The target is a divalent cation transporter from Alteromonas.

Target sequence: MSLRVVLCTAPNKAIAQQIANSLVAEKLAACVNIISGIESVYEWQDQIETDQEYQLIIKTASTCLDNAFQCVCALHPYDVPEWIVLDACASEQYGMWMRNVLNNH

Starting binder: GLEEFQVFLVPEIARLISEFREELYKHVPDPEERSRLLSEFFRELKVLKKALTRRYERSGSAEGAGAELEALAEKYRARAAAQ

A model of the two together, with the target as the first chain:
Amino acid sequence: MSLRVVLCTAPNKAIAQQIANSLVAEKLAACVNIISGIESVYEWQDQIETDQEYQLIIKTASTCLDNAFQCVCALHPYDVPEWIVLDACASEQYGMWMRNVLNNH
Amino acid sequence: GLEEFQVFLVPEIARLISEFREELYKHVPDPEERSRLLSEFFRELKVLKKALTRRYERSGSAEGAGAELEALAEKYRARAAAQ
Repeated sequence: MSLRVVLCTAPNKAIAQQIANSLVAEKLAACVNIISGIESVYEWQDQIETDQEYQLIIKTASTCLDNAFQCVCALHPYDVPEWIVLDACASEQYGMWMRNVLNNH
Repeated sequence: GLEEFQVFLVPEIARLISEFREELYKHVPDPEERSRLLSEFFRELKVLKKALTRRYERSGSAEGAGAELEALAEKYRARAAAQ
């Protein structure tokens, strides 16, 4: 089991909290950080848009990624939610904790 | 509006996922089978959520949305209990 960090945004705090709670409760993430005050700048229909959003930082593992993604897609109001997967290394004790949480279900 | 409808759907779907997980742990001892059933449930929830959202966009009506979600969840709870 390799550790992963996933970047995913949500349009408001209620949605961010529900996604985070579901991922942790389903043991699809060991931890989720929710960061408020994020501005997303992007081009949409030939216009530069700025939206206020919430950043989820999802601490998980390679074996959980498919189910975590499907869980998020079932909840998220967007058709194509942000899902950017990063390889991660953790300190020995923190990585052992993550693996233990994600394996013992 | 549409945003309020989507915000309404999220906690309902989250509740149904939690209830199904509980049924899976009660009836399905194999963790790989639990994972497979959960993944299938997520996919059907995504499809139903999209259909309900499109219907709301066309009609402005959320009528029956909760019942359809509950029916899908009951189908999966019954499958878990039949293990």

All structures and effects here come from comparing computed predictions, and none has been measured.

What happens when the starting binder, the first reference, takes R34N and F42Y? Its Arg34 grazes the target's His105, and its Phe42 rests against the target's Leu28, Gln70, Cys71 and Ala74.

Result: Computed binding goes down sharply. Asn34 makes no lasting contact, and Tyr42 loses Leu28. The added hydroxyl may suit this largely nonpolar spot poorly, though either mutation could be responsible.

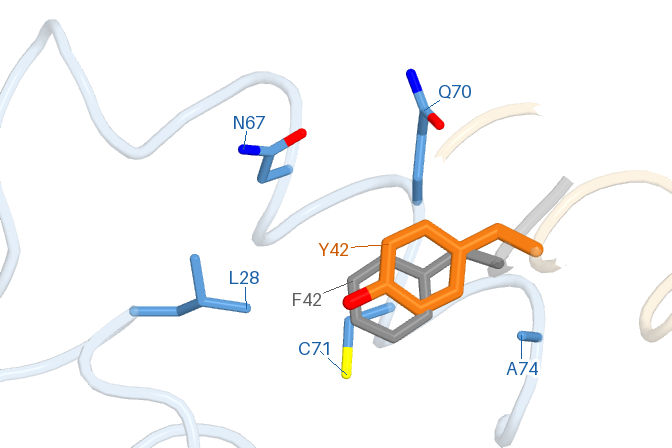
F42Y, with the old side chain gray, the new one orange, and target Leu28, Asn67, Gln70, Cys71 and Ala74 blue. Each close-up shows one of several predicted models, with close polar atoms joined by dashes; the text follows the consensus of the predictions, so the two can differ.

How do R21Q and R34V fare? Arg21, in the binder's first helix, forms a salt bridge with target Glu26, while Arg34 brushes target His105.

Result: The predicted effect is negative. Gln21 hydrogen-bonds to Glu26, and Val34 has no stable partner. Losing a positive charge beside the glutamate is a plausible cause.

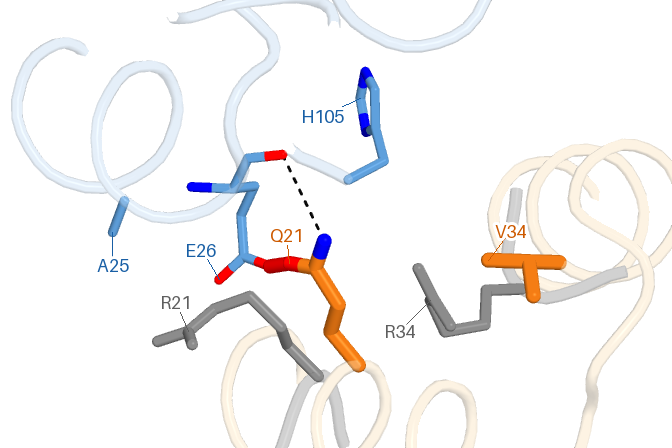
R21Q and R34V with target Ala25, Glu26 and His105.

What follows from R21L and R43E? Binder Arg21 pairs with target Glu26, and Arg43, in the second helix, just reaches target Gln70.

Result: Predicted binding is greatly reduced. Leu21 touches Glu26 without a salt bridge, and Glu43 makes no lasting contact. Either charge change may contribute.

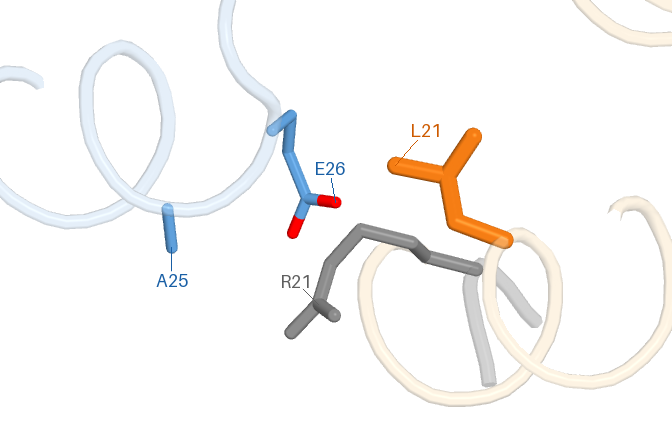
R21L beside target Ala25 and Glu26.

What do Q6W and I17Y do in the first helix? Gln6 lies against target Pro77, and Ile17 against target Glu26 and Leu75.

Result: The pair is expected to hurt considerably. Trp6 adds target Ile15, while Tyr17 trades its partners for target Cys71. Binder Phe42 loses Leu28 and Cys71, suggesting that the added bulk disturbs the second helix's fit.

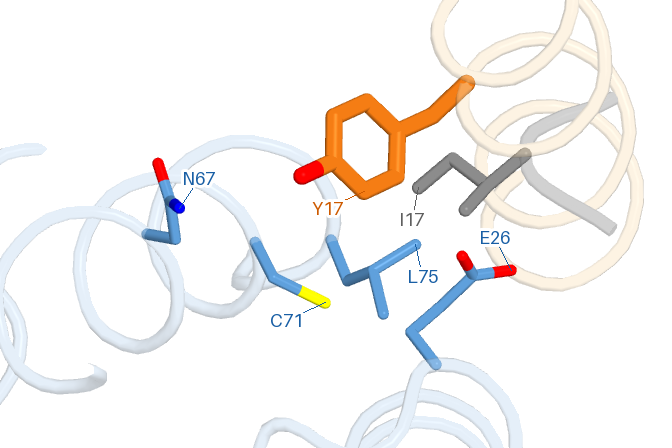
I17Y among target Glu26, Asn67, Cys71 and Leu75.

Does V10L change anything? Val10, in the first helix, contacts target Gln18 and Leu75.

Result: This variant is inferior by the score. Leu10 keeps Gln18 but exchanges Leu75 for target Ile15. The longer side chain may be too large for this position.

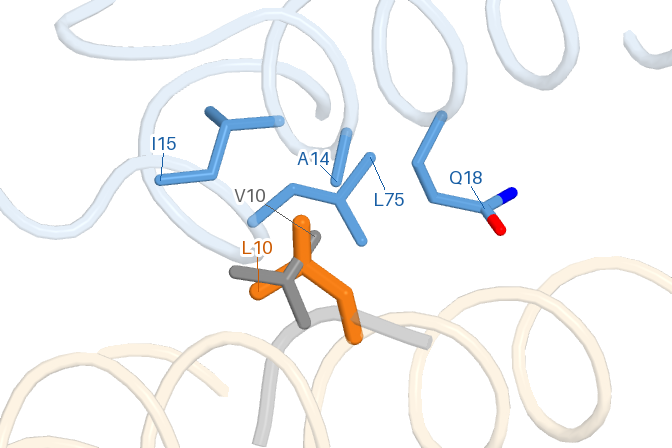
V10L with target Ala14, Ile15, Gln18 and Leu75.

What about A51E, at a second-helix position with no regular target contact?

Result: Predicted binding is essentially unchanged. Glu51 also stays clear of the target, which probably explains why its charge is tolerated.

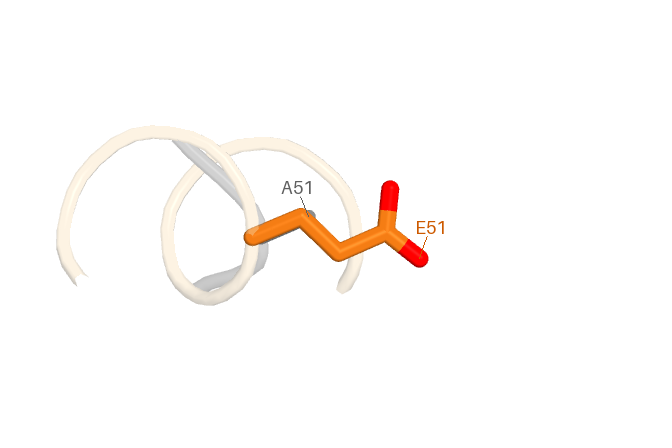
A51E, with no target residue near enough to draw.

How does the first helix respond to P11N and I13W? Pro11 skims target Gln18, and Ile13 sits against target Leu75.

Result: The predicted effect is strongly negative. The binder cannot be placed reliably, so contacts offer no explanation. Tryptophan might crowd Leu75, but its effect is not isolated.

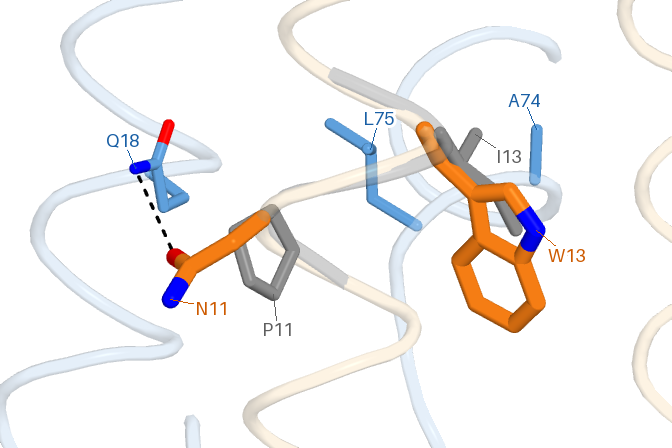
I13W and P11N with target Gln18, Ala74 and Leu75.

What is the effect of K46L, where the second helix's Lys46 leans on target Cys73?

Result: Computed binding goes down. Leu46 still touches Cys73, so the contacts do not explain the drop. A branched side chain may fit less comfortably than flexible lysine.

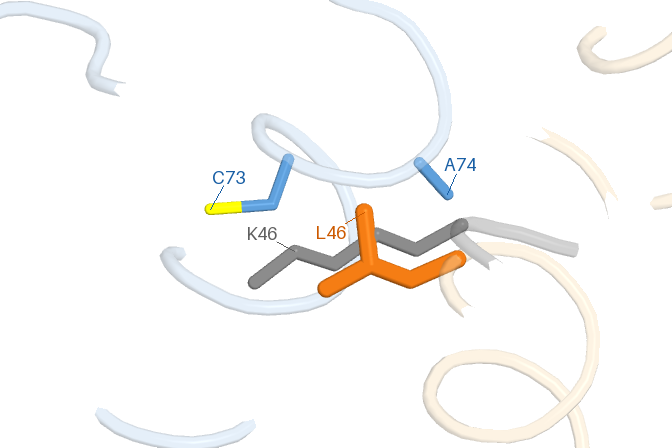
K46L beside target Cys73 and Ala74.

How do V7H and K49Q compare with the reference? Binder Val7 grazes target Asn12. Lys49, in the second helix, touches target Ala74 and hydrogen-bonds to the backbone of Cys73 and His76.

Result: Predicted binding is reduced. His7 makes only glancing contacts, and Gln49 bonds to the backbone of Ala74 and His76. A target helix ends here, and its exposed carbonyls may prefer a positive charge.

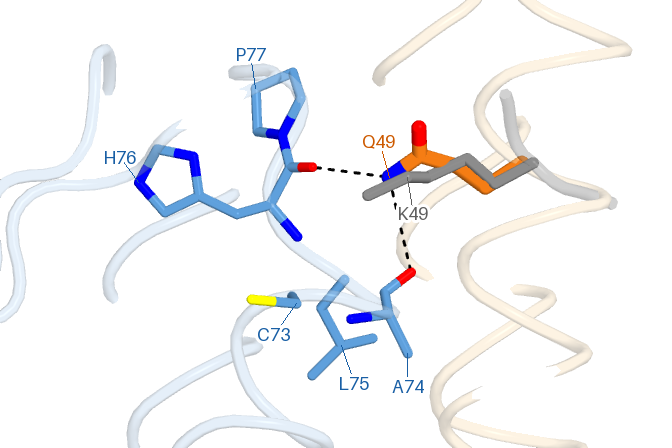
K49Q with target Cys73 through Pro77.

What comes of S18H and R43K? Binder Ser18 only brushes target Glu26, as binder Arg43 does target Gln70.

Result: The pair is expected to help, and this variant becomes the reference. His18 lies against Glu26 and hydrogen-bonds to it, Lys43 settles on Gln70, and binder Arg21 gains a bond to Glu26's backbone. Closer engagement at either site could account for the gain.

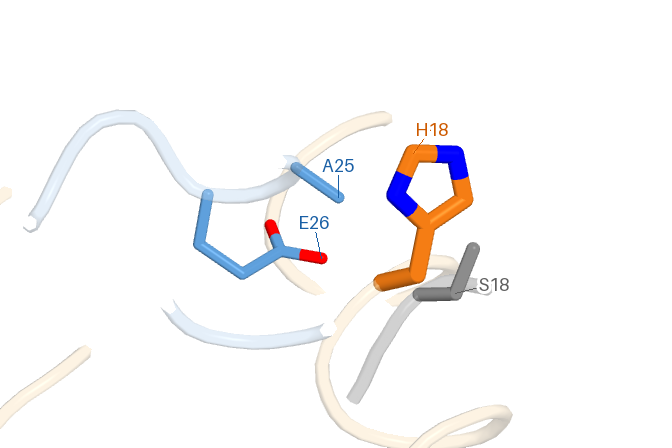
S18H beside target Ala25 and Glu26.

What if this reference takes I17Y and K46R? Its Ile17 contacts target Glu26 and Leu75, and its Lys46 contacts target Cys73.

Result: Computed binding falls steeply, and no dependable binding position emerges. Tyr17 has now appeared in two poorly scoring variants, hinting that its ring is too bulky.

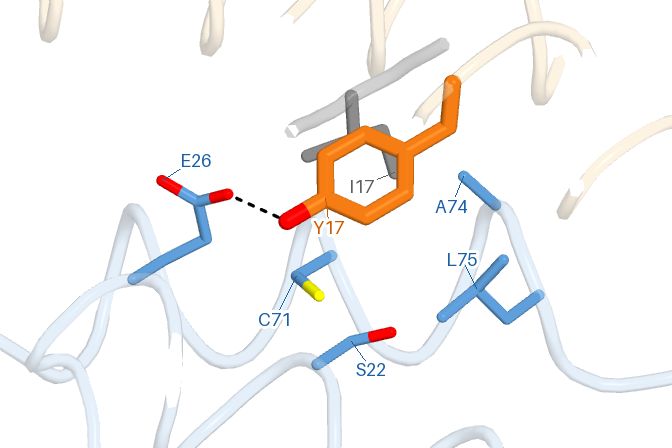
I17Y with target Ser22, Glu26, Cys71, Ala74 and Leu75.

And what does K46R do alone, replacing the lysine that touches target Cys73?

Result: The predicted effect is neutral. Arg46 keeps Cys73 and adds a hydrogen bond to target Asp79's backbone, without evident benefit. This points to I17Y as the likely problem in the previous variant.

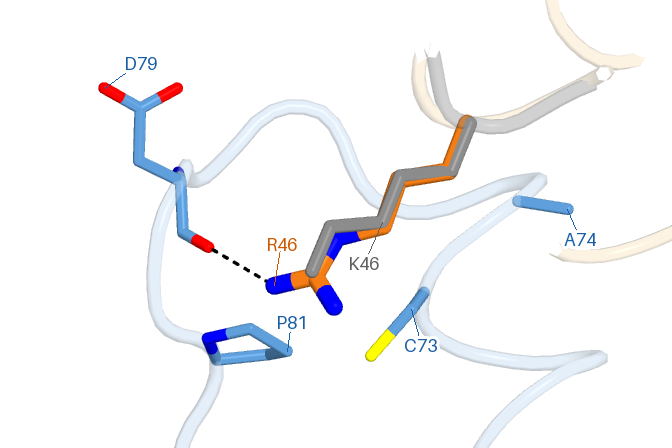
K46R with target Cys73, Ala74, Asp79 and Pro81.

Do V7E and Y25R matter? In the reference's first helix, Val7 has no stable partner, and Tyr25 rests on target His105.

Result: Computed binding stays about level. Glu7 grazes target Asn12, and Arg25 lets go of His105, suggesting that this contact is dispensable.

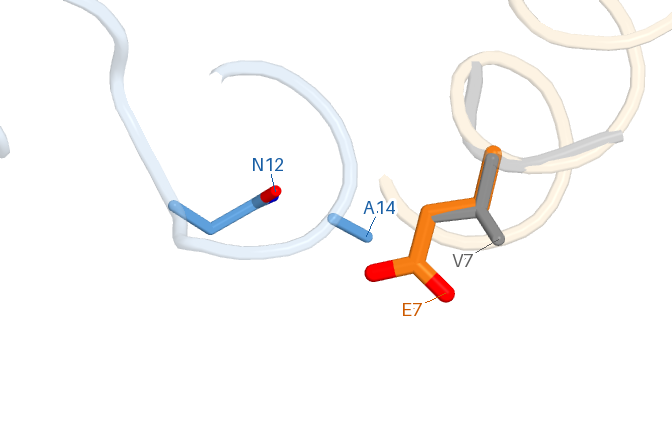
V7E near target Asn12 and Ala14.

What happens with F42V and L45M in the second helix? Phe42 now contacts target Leu28, Asn67, Gln70 and Cys71, and Leu45 meets target Ala74.

Result: The variant is far inferior by the score, and its placement is uncertain. Valine probably cannot fill the ring's space, although Met45 may share the blame.

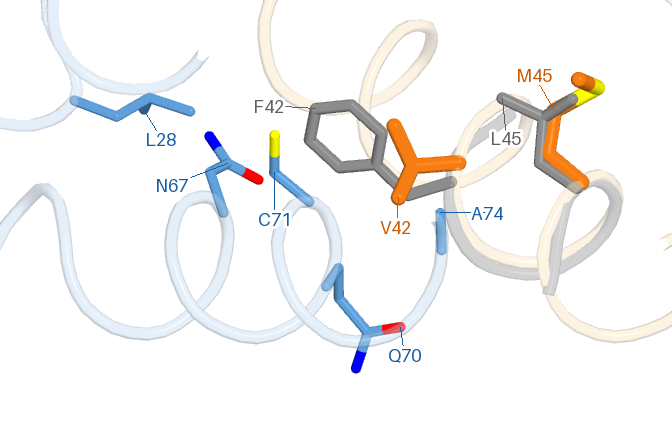
F42V and L45M with target Leu28, Asn67, Gln70, Cys71 and Ala74.

How does V10A fare, given binder Val10's contacts with target Gln18 and Leu75?

Result: Computed binding goes up, and the mutation joins the reference. Ala10 retains only Gln18. Since leucine hurts here and alanine helps, a small side chain may let the helix sit more comfortably.

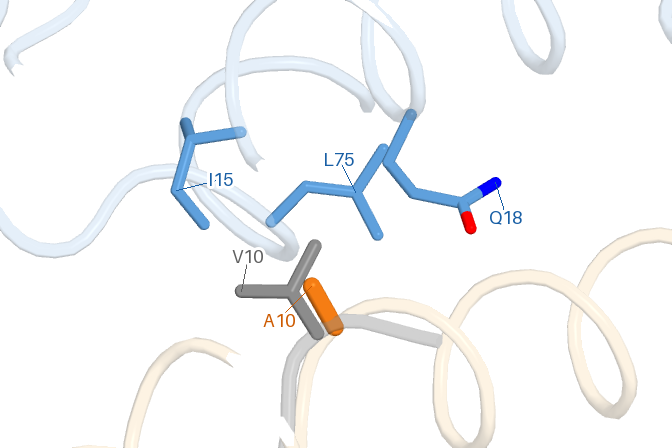
V10A with target Ile15, Gln18 and Leu75.

What do P11A and K46A bring? Binder Pro11 skims target Gln18, and binder Lys46 leans on target Cys73.

Result: Predicted binding is improved, and both mutations are carried forward. The alanines keep those contacts. Binder Val7 gains target Ile15 and binder Lys49 settles against target His76, while Ala10 loses Gln18. Alanine may favor a regular helix or relieve crowding, but neither mutation is tested alone.

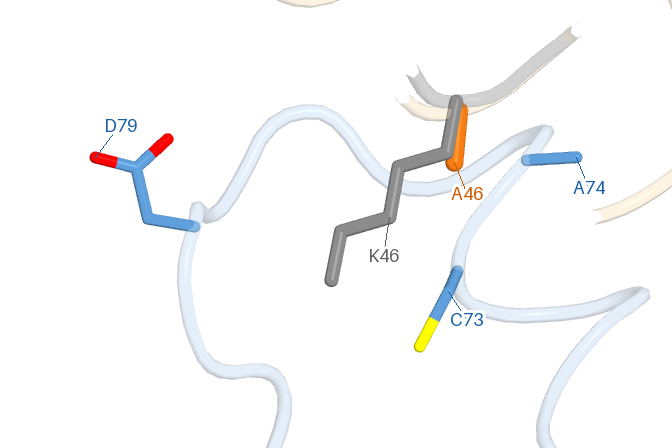
K46A with target Cys73, Ala74 and Asp79.

What follows from K49R and S59T? Binder Lys49 bonds to the backbone of target Cys73 and His76 and touches Ala74, whereas binder Ser59 has no regular contact.

Result: Predicted binding is about the same. Arg49 keeps those bonds and adds one to Ala74's backbone, and Thr59 stays unengaged. Either positive side chain seems to serve.

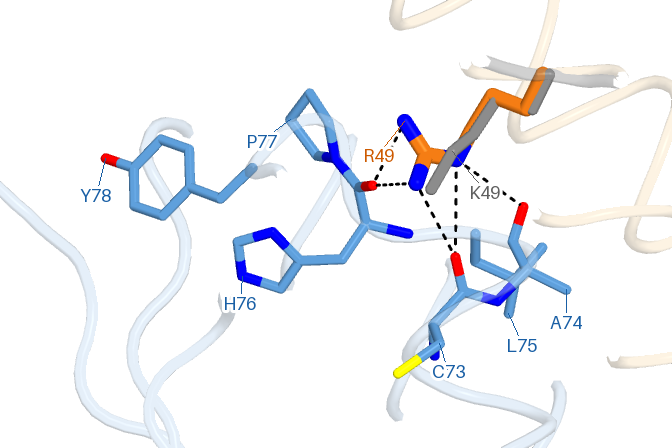
K49R with target Cys73 through Tyr78.

How do R21K and L45F perform? Binder Arg21 forms its salt bridge and backbone bond with target Glu26 and touches Lys27. Binder Leu45 now only grazes target Ala74.

Result: The pair is expected neither to help nor to hurt. Lys21 keeps the backbone bond without the salt bridge, and Phe45 remains peripheral. A nearby positive charge may be sufficient.

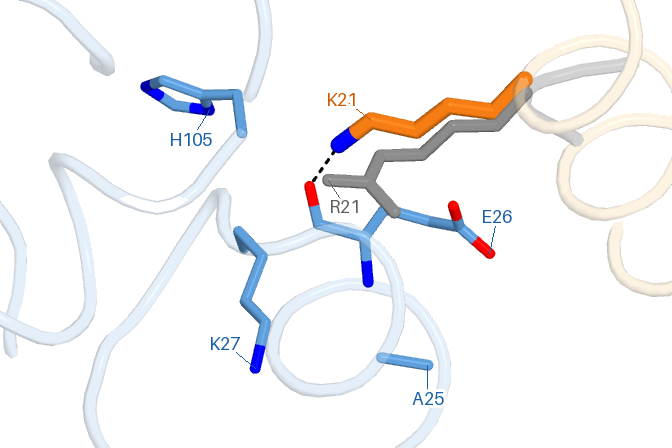
R21K with target Ala25, Glu26, Lys27 and His105.

What is the effect of R34H and K49S? Binder Arg34 brushes target His105, and binder Lys49 bonds to the backbone of target Cys73 and His76.

Result: The predicted effect is negative. His34 has no stable partner, and Ser49 scarcely reaches target Ala74. Binder Lys50 takes over the backbone bonds, perhaps imperfectly, though losing Arg34 could also matter.

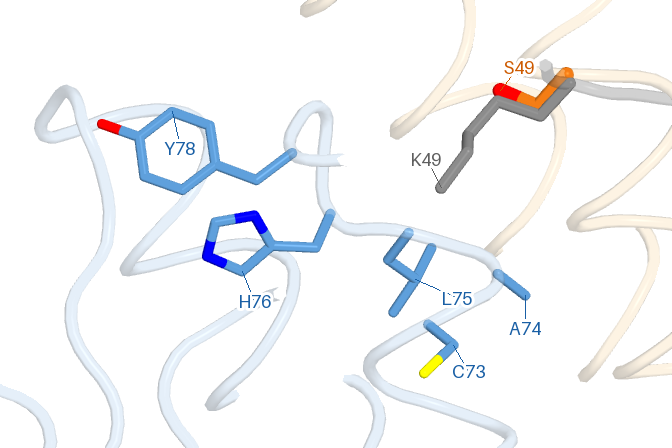
K49S with target Cys73, Ala74, Leu75, His76 and Tyr78.

The best design carries V10A, P11A, S18H, R43K and K46A. Its predicted binding is greatly improved over the start, and its interface is modelled with confidence.

Final binder: GLEEFQVFLAAEIARLIHEFREELYKHVPDPEERSRLLSEFFKELAVLKKALTRRYERSGSAEGAGAELEALAEKYRARAAAQ

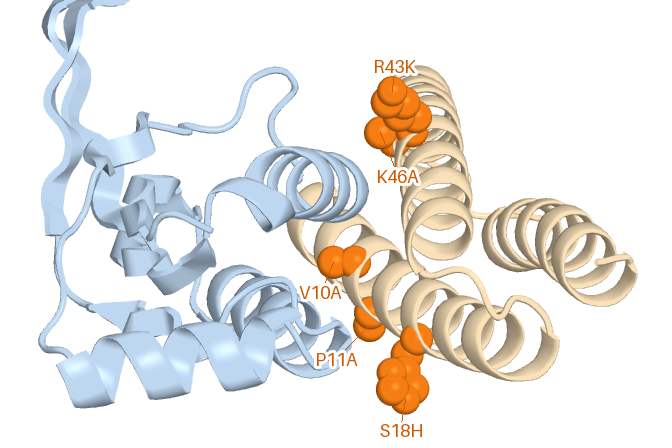
The final complex, with the target pale blue, the binder pale orange and the mutated side chains as orange spheres.

The predictions favor a binder that engages three target sites: Phe42 against the patch around Leu28 and Cys71, lysine or arginine at 49 reaching the backbone of Cys73 and His76, and His18 with a positive residue at 21 beside Glu26. They also favor a small side chain at binder position 10, and the best design has alanines at 11 and 46, isoleucines at 13 and 17, and lysine at 43.

They disfavor leucine at 10 or 46. On the less direct evidence of paired mutations, they also argue against large aromatics at 13 or 17, uncharged residues at 21 or 49, and tyrosine or valine at 42.